Recognition of a Marinagarivorans MOSC domain by a helical minibinder

The target was a MOSC domain-containing protein from Marinagarivorans, or possibly a single domain of it. Its site consisted mainly of short helical stretches and the loop between them, a largely polar surface with both acidic and basic side chains. All structures and binding effects described here were computed, and none was measured.

Target sequence: MTFILKGIARRATKRAPMEALTHTTISRATGVLGDFRGKPSKRQVTILSEDSWKTVEKEHGGPLDWLIRRANLLVAGITFSRESIGNTLTIGQAVLEITKECDPCYRMDEQVDGLQQRLKPAFTAGVCCKVIRDGSVQLGDHAILSQPHQPKLI

Starting binder, 91 residues: QEESEEEGEEGGALTEEEEEEVERLLNAWNKNRFNFMIALRKGDKKKALEYAKAVRKLYAILAKLARYDREAREYLESQMRRFLKKYKKLQ

Modelled complex:
């Protein structure tokens, strides 16, 4: 299955506004280039499902700028679940591993009343990833979700 | 992996345990404000007042615990002002 990269964003510091980009480099050393949270970790790059965000917009009663969520990437066509954890997502030339569910912090309500609660349903706030292969990405790039080669049930 | 700063941002110090409690209470406070909004939208005045009582109780606790955390204090004050505008219209 293929999905579409619809948004790229970063912020230089914890309190800076999100900056939307048309293209960037994603690397193991820096995550999304210039992003304050880009150092290696399980939260290095965050990905929001456009489909999930549209559900939040519907419940809110109108359009909302996805940058309010403060995620790095917006991907159309995908919906995340617990089964997504451990899978890889190839976007353009970059490869990311999904590490865990994003937990929306209480500050989500700063601009939009109730946003934290609307993001709490499973995986609606997106997923956290780490970068496993450096690469360039741009809006309109395809994303491909791949399962681990050997799932460990035994 | 704890990416929290070593927290000396404003001087006054909460322990890690206290910071976790404040965040837990902020989450609960947000949830009660959300439930208030939903009850109000549905016209369920009785539930709205019940949630408003929880919002005010949690706010009193949070205001004391977060007095040394400028960002949390500012968040509480601004969100409480928005809540009170809706709450006063109900009464």
């Amino acid at each position: 299955m293929t999905f579409i990269l619809k948004g790229i964003a970063r912020r230089a510091t914890k309190r800076a506004p999100m900056e939307a980009l048309t293209h960037t480099t994603i690397s193991r050393a820096t995550g999304v280039l210039g992003d304050f949270r880009g150092k290696p970790s399980k939260r290095q790059v965050t990905i929001l499902s456009e489909d999930s965000w549209k559900t939040v917009e519907k419940e809110h009663g109108g359009p909302l700028d996805w940058l309010i969520r403060r995620a790095n990437l917006l991907v159309a066509g995908i919906t995340f679940s617990r089964e997504s954890i451990g899978n890889t997502l190839t976007i353009g030339q970059a490869v990311l591993e999904i590490t865990k569910e994003c937990d929306p912090c209480y500050r989500m309500d700063e601009q939009v009343d109730g946003l934290q609660q609307r993001l709490k349903p499973a995986f609606t706030a997106g997923v956290c990833c780490k970068v496993i292969r450096d690469g360039s990405v741009q809006l309109g790039d395809h994303a491909i979700l791949s399962q681990p080669h050997q799932p460990k049930l035994i | 992996q704890e990416e929290s700063e070593e927290e000396g941002e404003e001087g006054g110090a909460l322990t890690e345990e206290e910071e976790e409690e404040v965040e837990r209470l902020l989450n609960a406070w947000n949830k009660n404000r959300f439930n208030f909004m939903i009850a109000l939208r549905k016209g369920d005045k009785k539930k709205a007042l019940e949630y408003a009582k929880a919002v005010r109780k949690l706010y009193a606790i949070l205001a004391k615990l977060a007095r040394y955390d400028r960002e949390a204090r500012e968040y509480l004050e601004s969100q409480m002002r928005r809540f009170l505008k809706k709450y006063k219209k109900l009464q």

On the target, Tyr106, Arg107, Asp109 and Glu110 lay in helix, Asp113 and Gly114 in the loop, and Gln116, Gln117 and Arg118 in helix again. The binder met them with its first and third helices. Every change was made in the binder, and each mutant was built from and compared with the baseline, the best design up to that point.

1. Glu2→Asp with Ser4→Glu left predicted binding about the same. Both positions lay in the binder's N-terminal loop and held no steady contact with the target before or after. Shortening one acidic side chain and adding another apparently mattered little there, and the starting design remained the baseline.

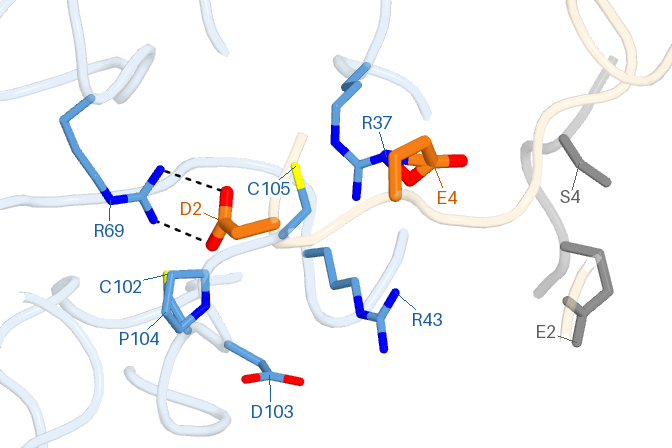
Glu2→Asp and Ser4→Glu near target Arg43, Asp103 and Pro104, with the old binder laid onto the new pose, old side chains gray, new ones orange and target residues blue. Only one of the repeated predictions is pictured each time, with dashes for its possible hydrogen bonds; a bond that most other predictions lack is treated as absent in the text.

2. Arg33→Phe with Phe34→Arg was predicted to diminish binding greatly. In the first helix, Arg33 had formed a salt bridge with target Asp109, while Phe34 had packed against target Gly114, Gln117 and Arg118. The mutant could not be placed reliably on the target. The swap plausibly spoiled both matches, leaving a carboxylate without its partner and bringing a positive charge toward Arg118.

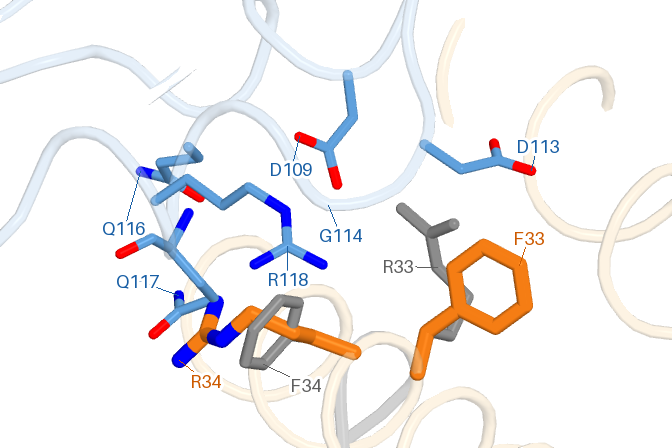
Arg33→Phe and Phe34→Arg laid onto the earlier pose, beside target Asp109, Gly114, Gln117 and Arg118.

3. With Phe34→His and Arg82→Tyr, predicted binding was much weaker. Arg82, in the third helix, had hydrogen-bonded to the target backbone at Asp109 and Glu110 and formed a salt bridge with Asp113. Tyrosine could not supply that charge, and histidine offered a smaller, more polar ring than Phe34. No dependable pose emerged, and either change could have been responsible.

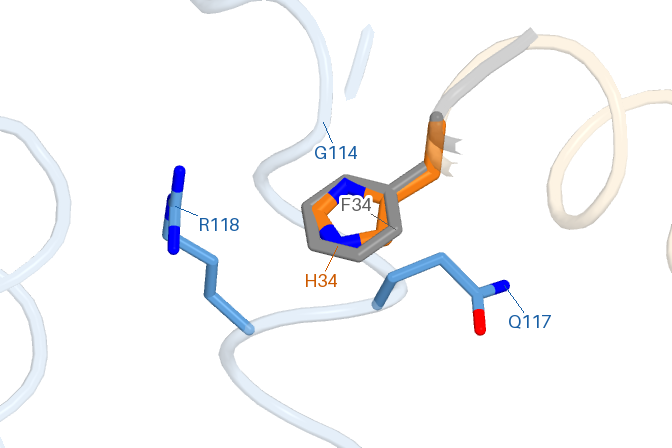
Phe34→His laid onto the earlier pose, beside target Gly114, Gln117 and Arg118.

4. The mutant carrying Arg82→Met and Lys86→Tyr was far less likely to bind, by the model. Both original residues, a helical turn apart, had formed salt bridges with target Asp113, and neither replacement was charged. The mutant had no well-defined position on the target, suggesting that this aspartate needed at least one positive partner from the third helix.

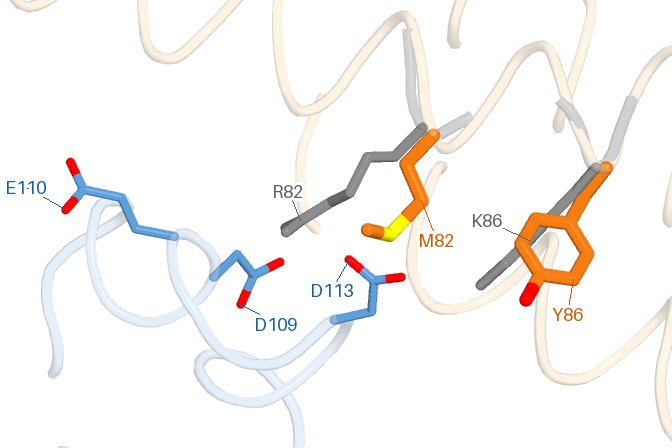
Arg82→Met and Lys86→Tyr laid onto the earlier pose, beside target Asp109, Glu110 and Asp113.

5. Glu3→His with Arg82→Lys made little difference to predicted binding. Position 3 had no stable contact in either form. Lys82 kept the salt bridge with target Asp113 but lacked arginine's hydrogen bonds to the backbone of Asp109 and Glu110. Charge therefore seemed the more important property at position 82. The baseline was unchanged.

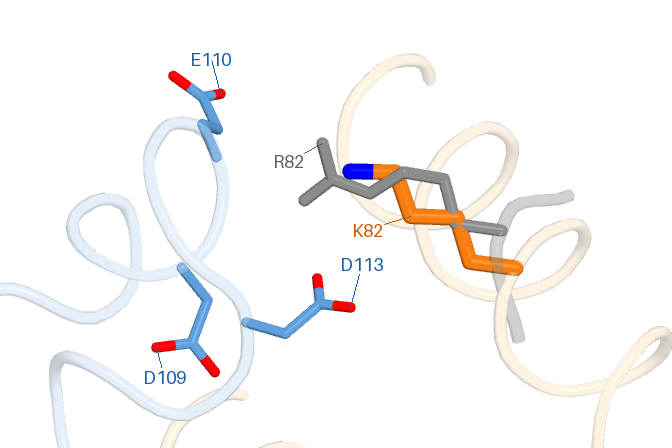
Arg82→Lys with target Asp109, Glu110 and Asp113.

6. Phe34→Tyr with Arg82→Asn was predicted to bind more weakly. Tyr34 still rested against target Gly114 and Gln117 but no longer against Arg118, while the short, neutral Asn82 kept none of arginine's contacts. The two losses could not be weighed separately. That a pose survived suggested tyrosine's six-membered ring could partly stand in for phenylalanine's.

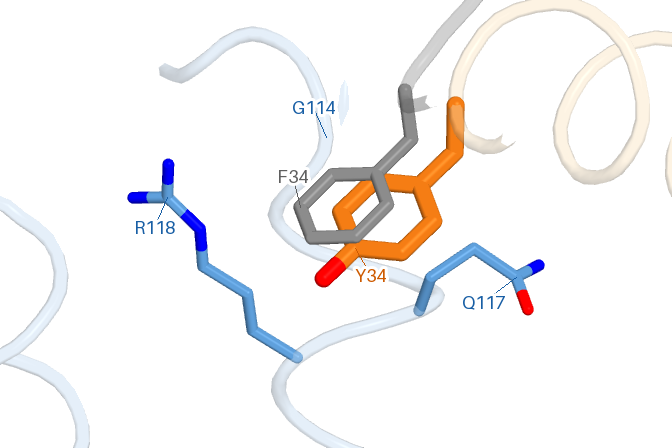
Phe34→Tyr with target Gly114, Gln117 and Arg118.

7. For Gln1→Tyr with Phe34→Gln, predicted binding was far weaker, and the model found no convincing pose. Gln1 had made no lasting contact, so the loss of Phe34 was the likelier cause. Glycine leaves the backbone exposed for a flat ring to lie on, and a flexible, polar glutamine was probably a poor cover for target Gly114 and the neighboring side chains.

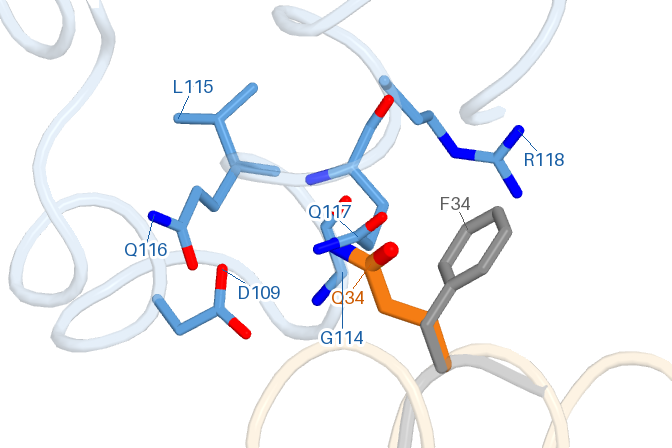
Phe34→Gln laid onto the earlier pose, beside target Gly114, Gln117 and Arg118.

8. Gly8→Glu with Tyr75→His was predicted to boost binding. Position 8 stayed free of steady contacts. In the third helix, Tyr75 had hydrogen-bonded to the backbone of target Tyr106 and packed against Tyr106, Asp109 and Glu110, whereas His75 packed only against Glu110. The pose shifted: binder Arg33 gained a salt bridge with target Asp113, and Arg82 lost its hydrogen bond to the Glu110 backbone. The smaller ring may have let the helices settle more favorably, though neither change was tested alone. This mutant became the baseline.

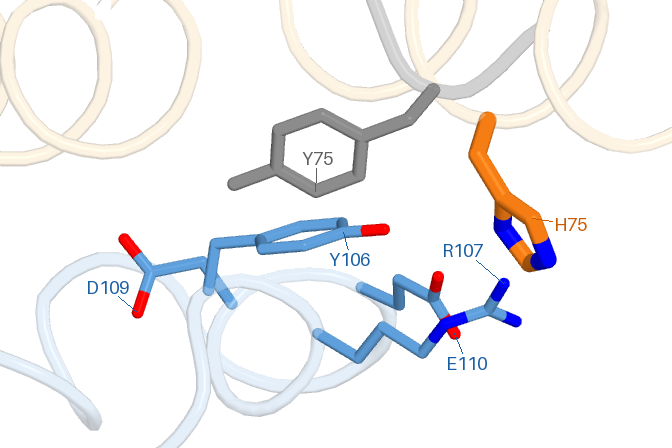
Tyr75→His with target Tyr106, Arg107, Asp109 and Glu110.

9. Glu2→Asp with Glu3→Ala was predicted to diminish binding. Neither loop position engaged the target steadily, before or after. The pair removed one negative charge, but the contacts did not explain the result, and the changes were dropped.

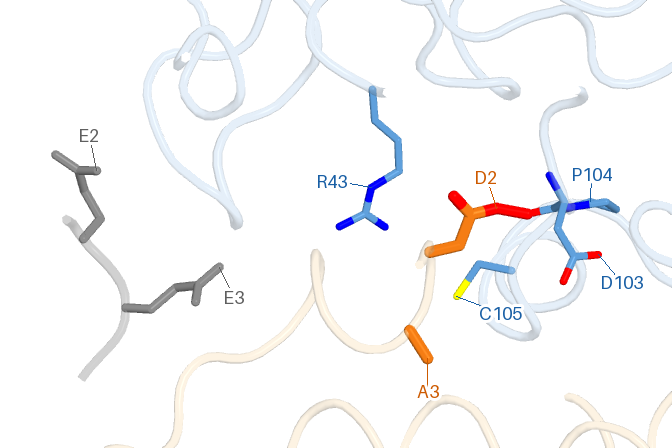
Glu2→Asp and Glu3→Ala near target Arg43, Asp103, Pro104 and Cys105, with the old binder laid onto the new pose.

10. With Lys47→Ala and Glu71→Pro, the binder was less likely to bind, by the model. Position 47, in the second helix, had no regular target partner in either form. Glu71, paired with target Arg107 in the starting design, formed a salt bridge with target Arg15 in the baseline. Pro71 lost this contact and, lacking a backbone amide hydrogen, may also have disturbed the third helix.

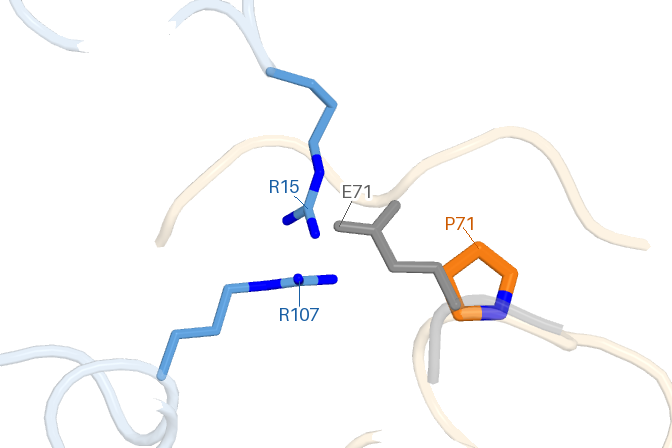
Glu71→Pro with target Arg15 and Arg107.

11. Predicted binding was essentially unchanged by Glu3→Lys with Glu7→Arg. Both charge reversals fell in the N-terminal loop and created no steady contact. Binder Arg82 regained its hydrogen bond to the backbone of target Glu110 without evident benefit, and the baseline stood.

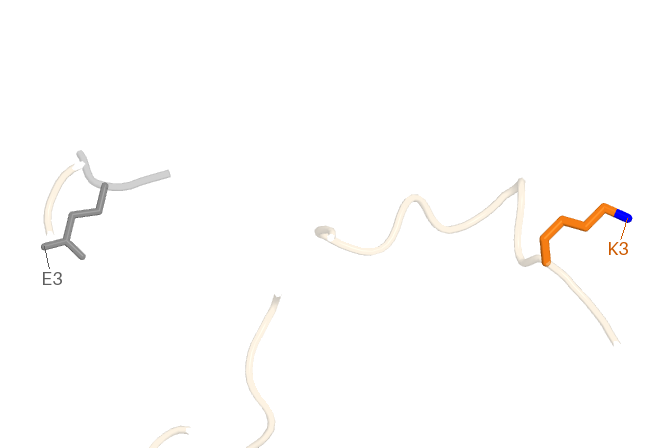
Glu3→Lys, with the old binder laid onto the new pose and no target residue near enough to draw.

12. Leu26→Phe with Asn27→Gln was predicted to bind much more weakly. In the first helix, Phe26 packed against target Tyr106 as leucine had, but Gln27 lost asparagine's hydrogen bond to target Gln116 and only grazed it and nearby residues. Binder Asn30 also stopped packing against target Asp109. New contacts, from binder Glu10 to target Lys14 and from His75 to Tyr106, evidently did not compensate. Two larger side chains may have crowded this part of the interface.

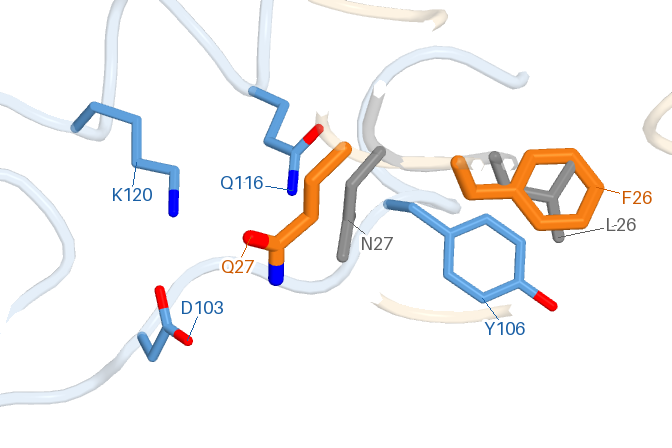
Leu26→Phe and Asn27→Gln with target Asp103, Tyr106, Gln116 and Lys120.

13. With Glu2→Asp and Ala72→Ile, predicted binding was stronger. Asp2 had no steady contact, and Ile72, in the third helix, only brushed target Tyr106 and Arg107, which alanine had not engaged. Nearby, binder His75 gained packing against Tyr106 and a hydrogen bond to target Glu110, and Gln79 came to rest against Glu110. The binder gave up packing from Glu23 to Tyr106 and from Asn30 to Asp109, along with the Arg33 bridge to Asp113. Since Glu2→Asp had brought no gain in earlier pairings, isoleucine was the likelier contributor, perhaps by reseating its helix. Both changes entered the baseline.

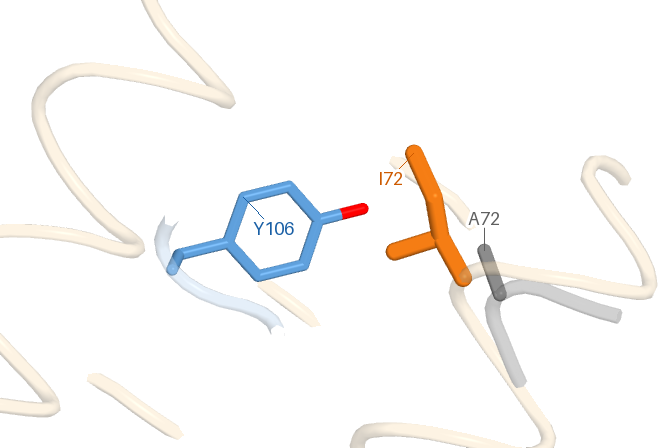
Ala72→Ile beside target Tyr106, with the old binder laid onto the new pose.

14. Glu3→Ala with Asn27→Ser gave weaker predicted binding. Ser27 preserved the hydrogen bond to target Gln116, and position 3 still had no steady partner. Binder Glu23 and Asn30 recovered their packing, while Gln79 lost its contact with target Glu110. The shorter serine may have favored a poorer seating, but Glu3→Ala had also appeared in mutant 9, so the cause remained uncertain.

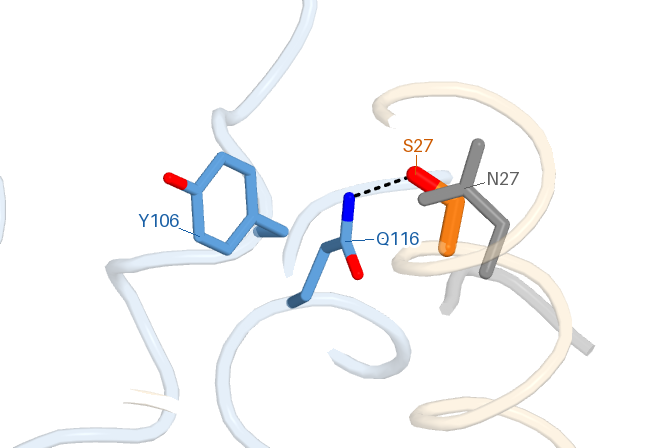
Asn27→Ser with target Tyr106 and Gln116.

15. Ser4→Glu with Gln79→Asn was predicted to diminish binding. Glu4 made only glancing contact with target Arg43. Asn79, one methylene shorter than glutamine, traded packing against target Glu110 for faint contacts with Asp109, Glu110 and Asp113. The pose shifted, and although binder Asn30, Glu71 and Arg82 gained packing, His75 lost its hydrogen bond to Glu110. A looser hold on that glutamate was a plausible explanation.

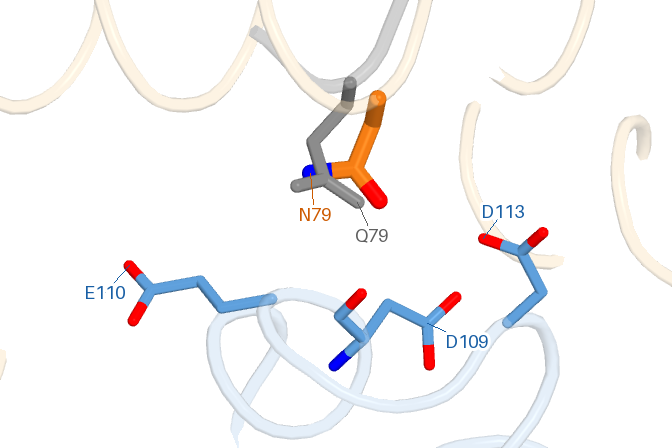
Gln79→Asn with target Asp109, Glu110 and Asp113.

16. Ala63→Thr with Ser78→Leu was predicted to bind more weakly. Position 63, in the second helix, had no stable target contact either way. Leu78 packed against target Glu110, which serine had not done, and the pose moved. Binder Gln79 switched from Glu110 to Asp109, Arg70 approached the like-charged target Arg15, and Arg82 lost its salt bridge with Asp113, although Arg33 gained one. The added bulk seemed to displace better-matched polar contacts.

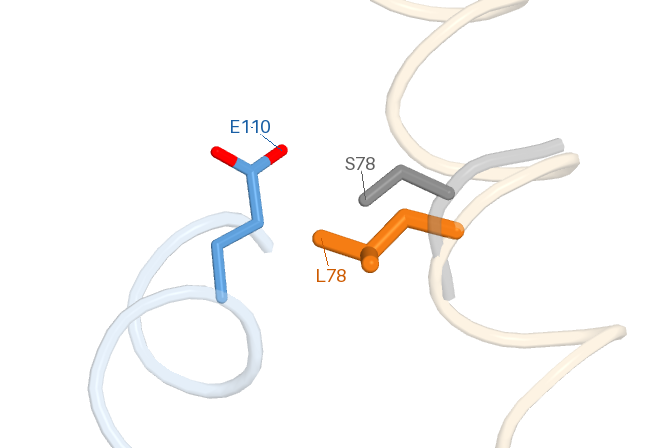
Ser78→Leu with target Glu110.

The best design overall was mutant 13, which carried Glu2→Asp, Gly8→Glu, Ala72→Ile and Tyr75→His. It was predicted to bind much more tightly than the starting design, and its interface was modelled with confidence.

Final binder: QDESEEEEEEGGALTEEEEEEVERLLNAWNKNRFNFMIALRKGDKKKALEYAKAVRKLYAILAKLARYDREIREHLESQMRRFLKKYKKLQ

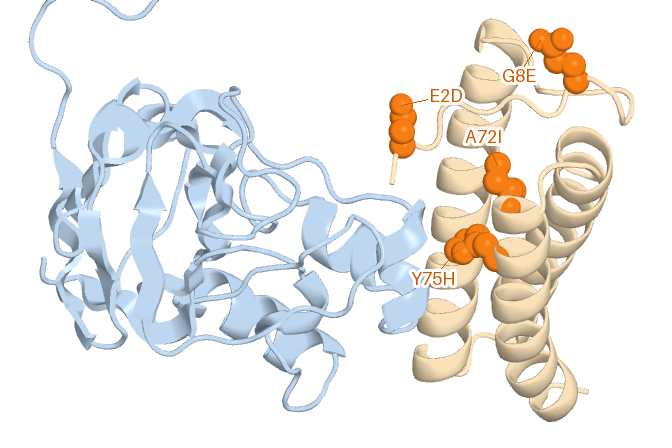
The final complex, with the target pale blue, the binder pale orange and side chains differing from the start as orange spheres.

The predictions favored a first helix with a flat, nonpolar ring at position 34, best served by phenylalanine, over target Gly114, Gln117 and Arg118. Beside it, they favored retaining Leu26 against target Tyr106, Asn27 and Asn30 as compact hydrogen-bonding partners for Gln116, and Arg33 opposite Asp109. On the third helix, they favored positive charges at 82 and 86 for target Asp113, with either arginine or lysine at 82, and an acidic residue at 71 for target Arg15. Target Glu110 was best met by His75 and the longer amide of Gln79, with Ile72 nearby.

Although these changes were always tested in pairs, the predictions argued against polar or charged replacements for Phe34, neutral residues at 82, enlarging 26 and 27 together, proline at 71 and bulk at 78. The binder's N-terminal loop offered no dependable hold on this target.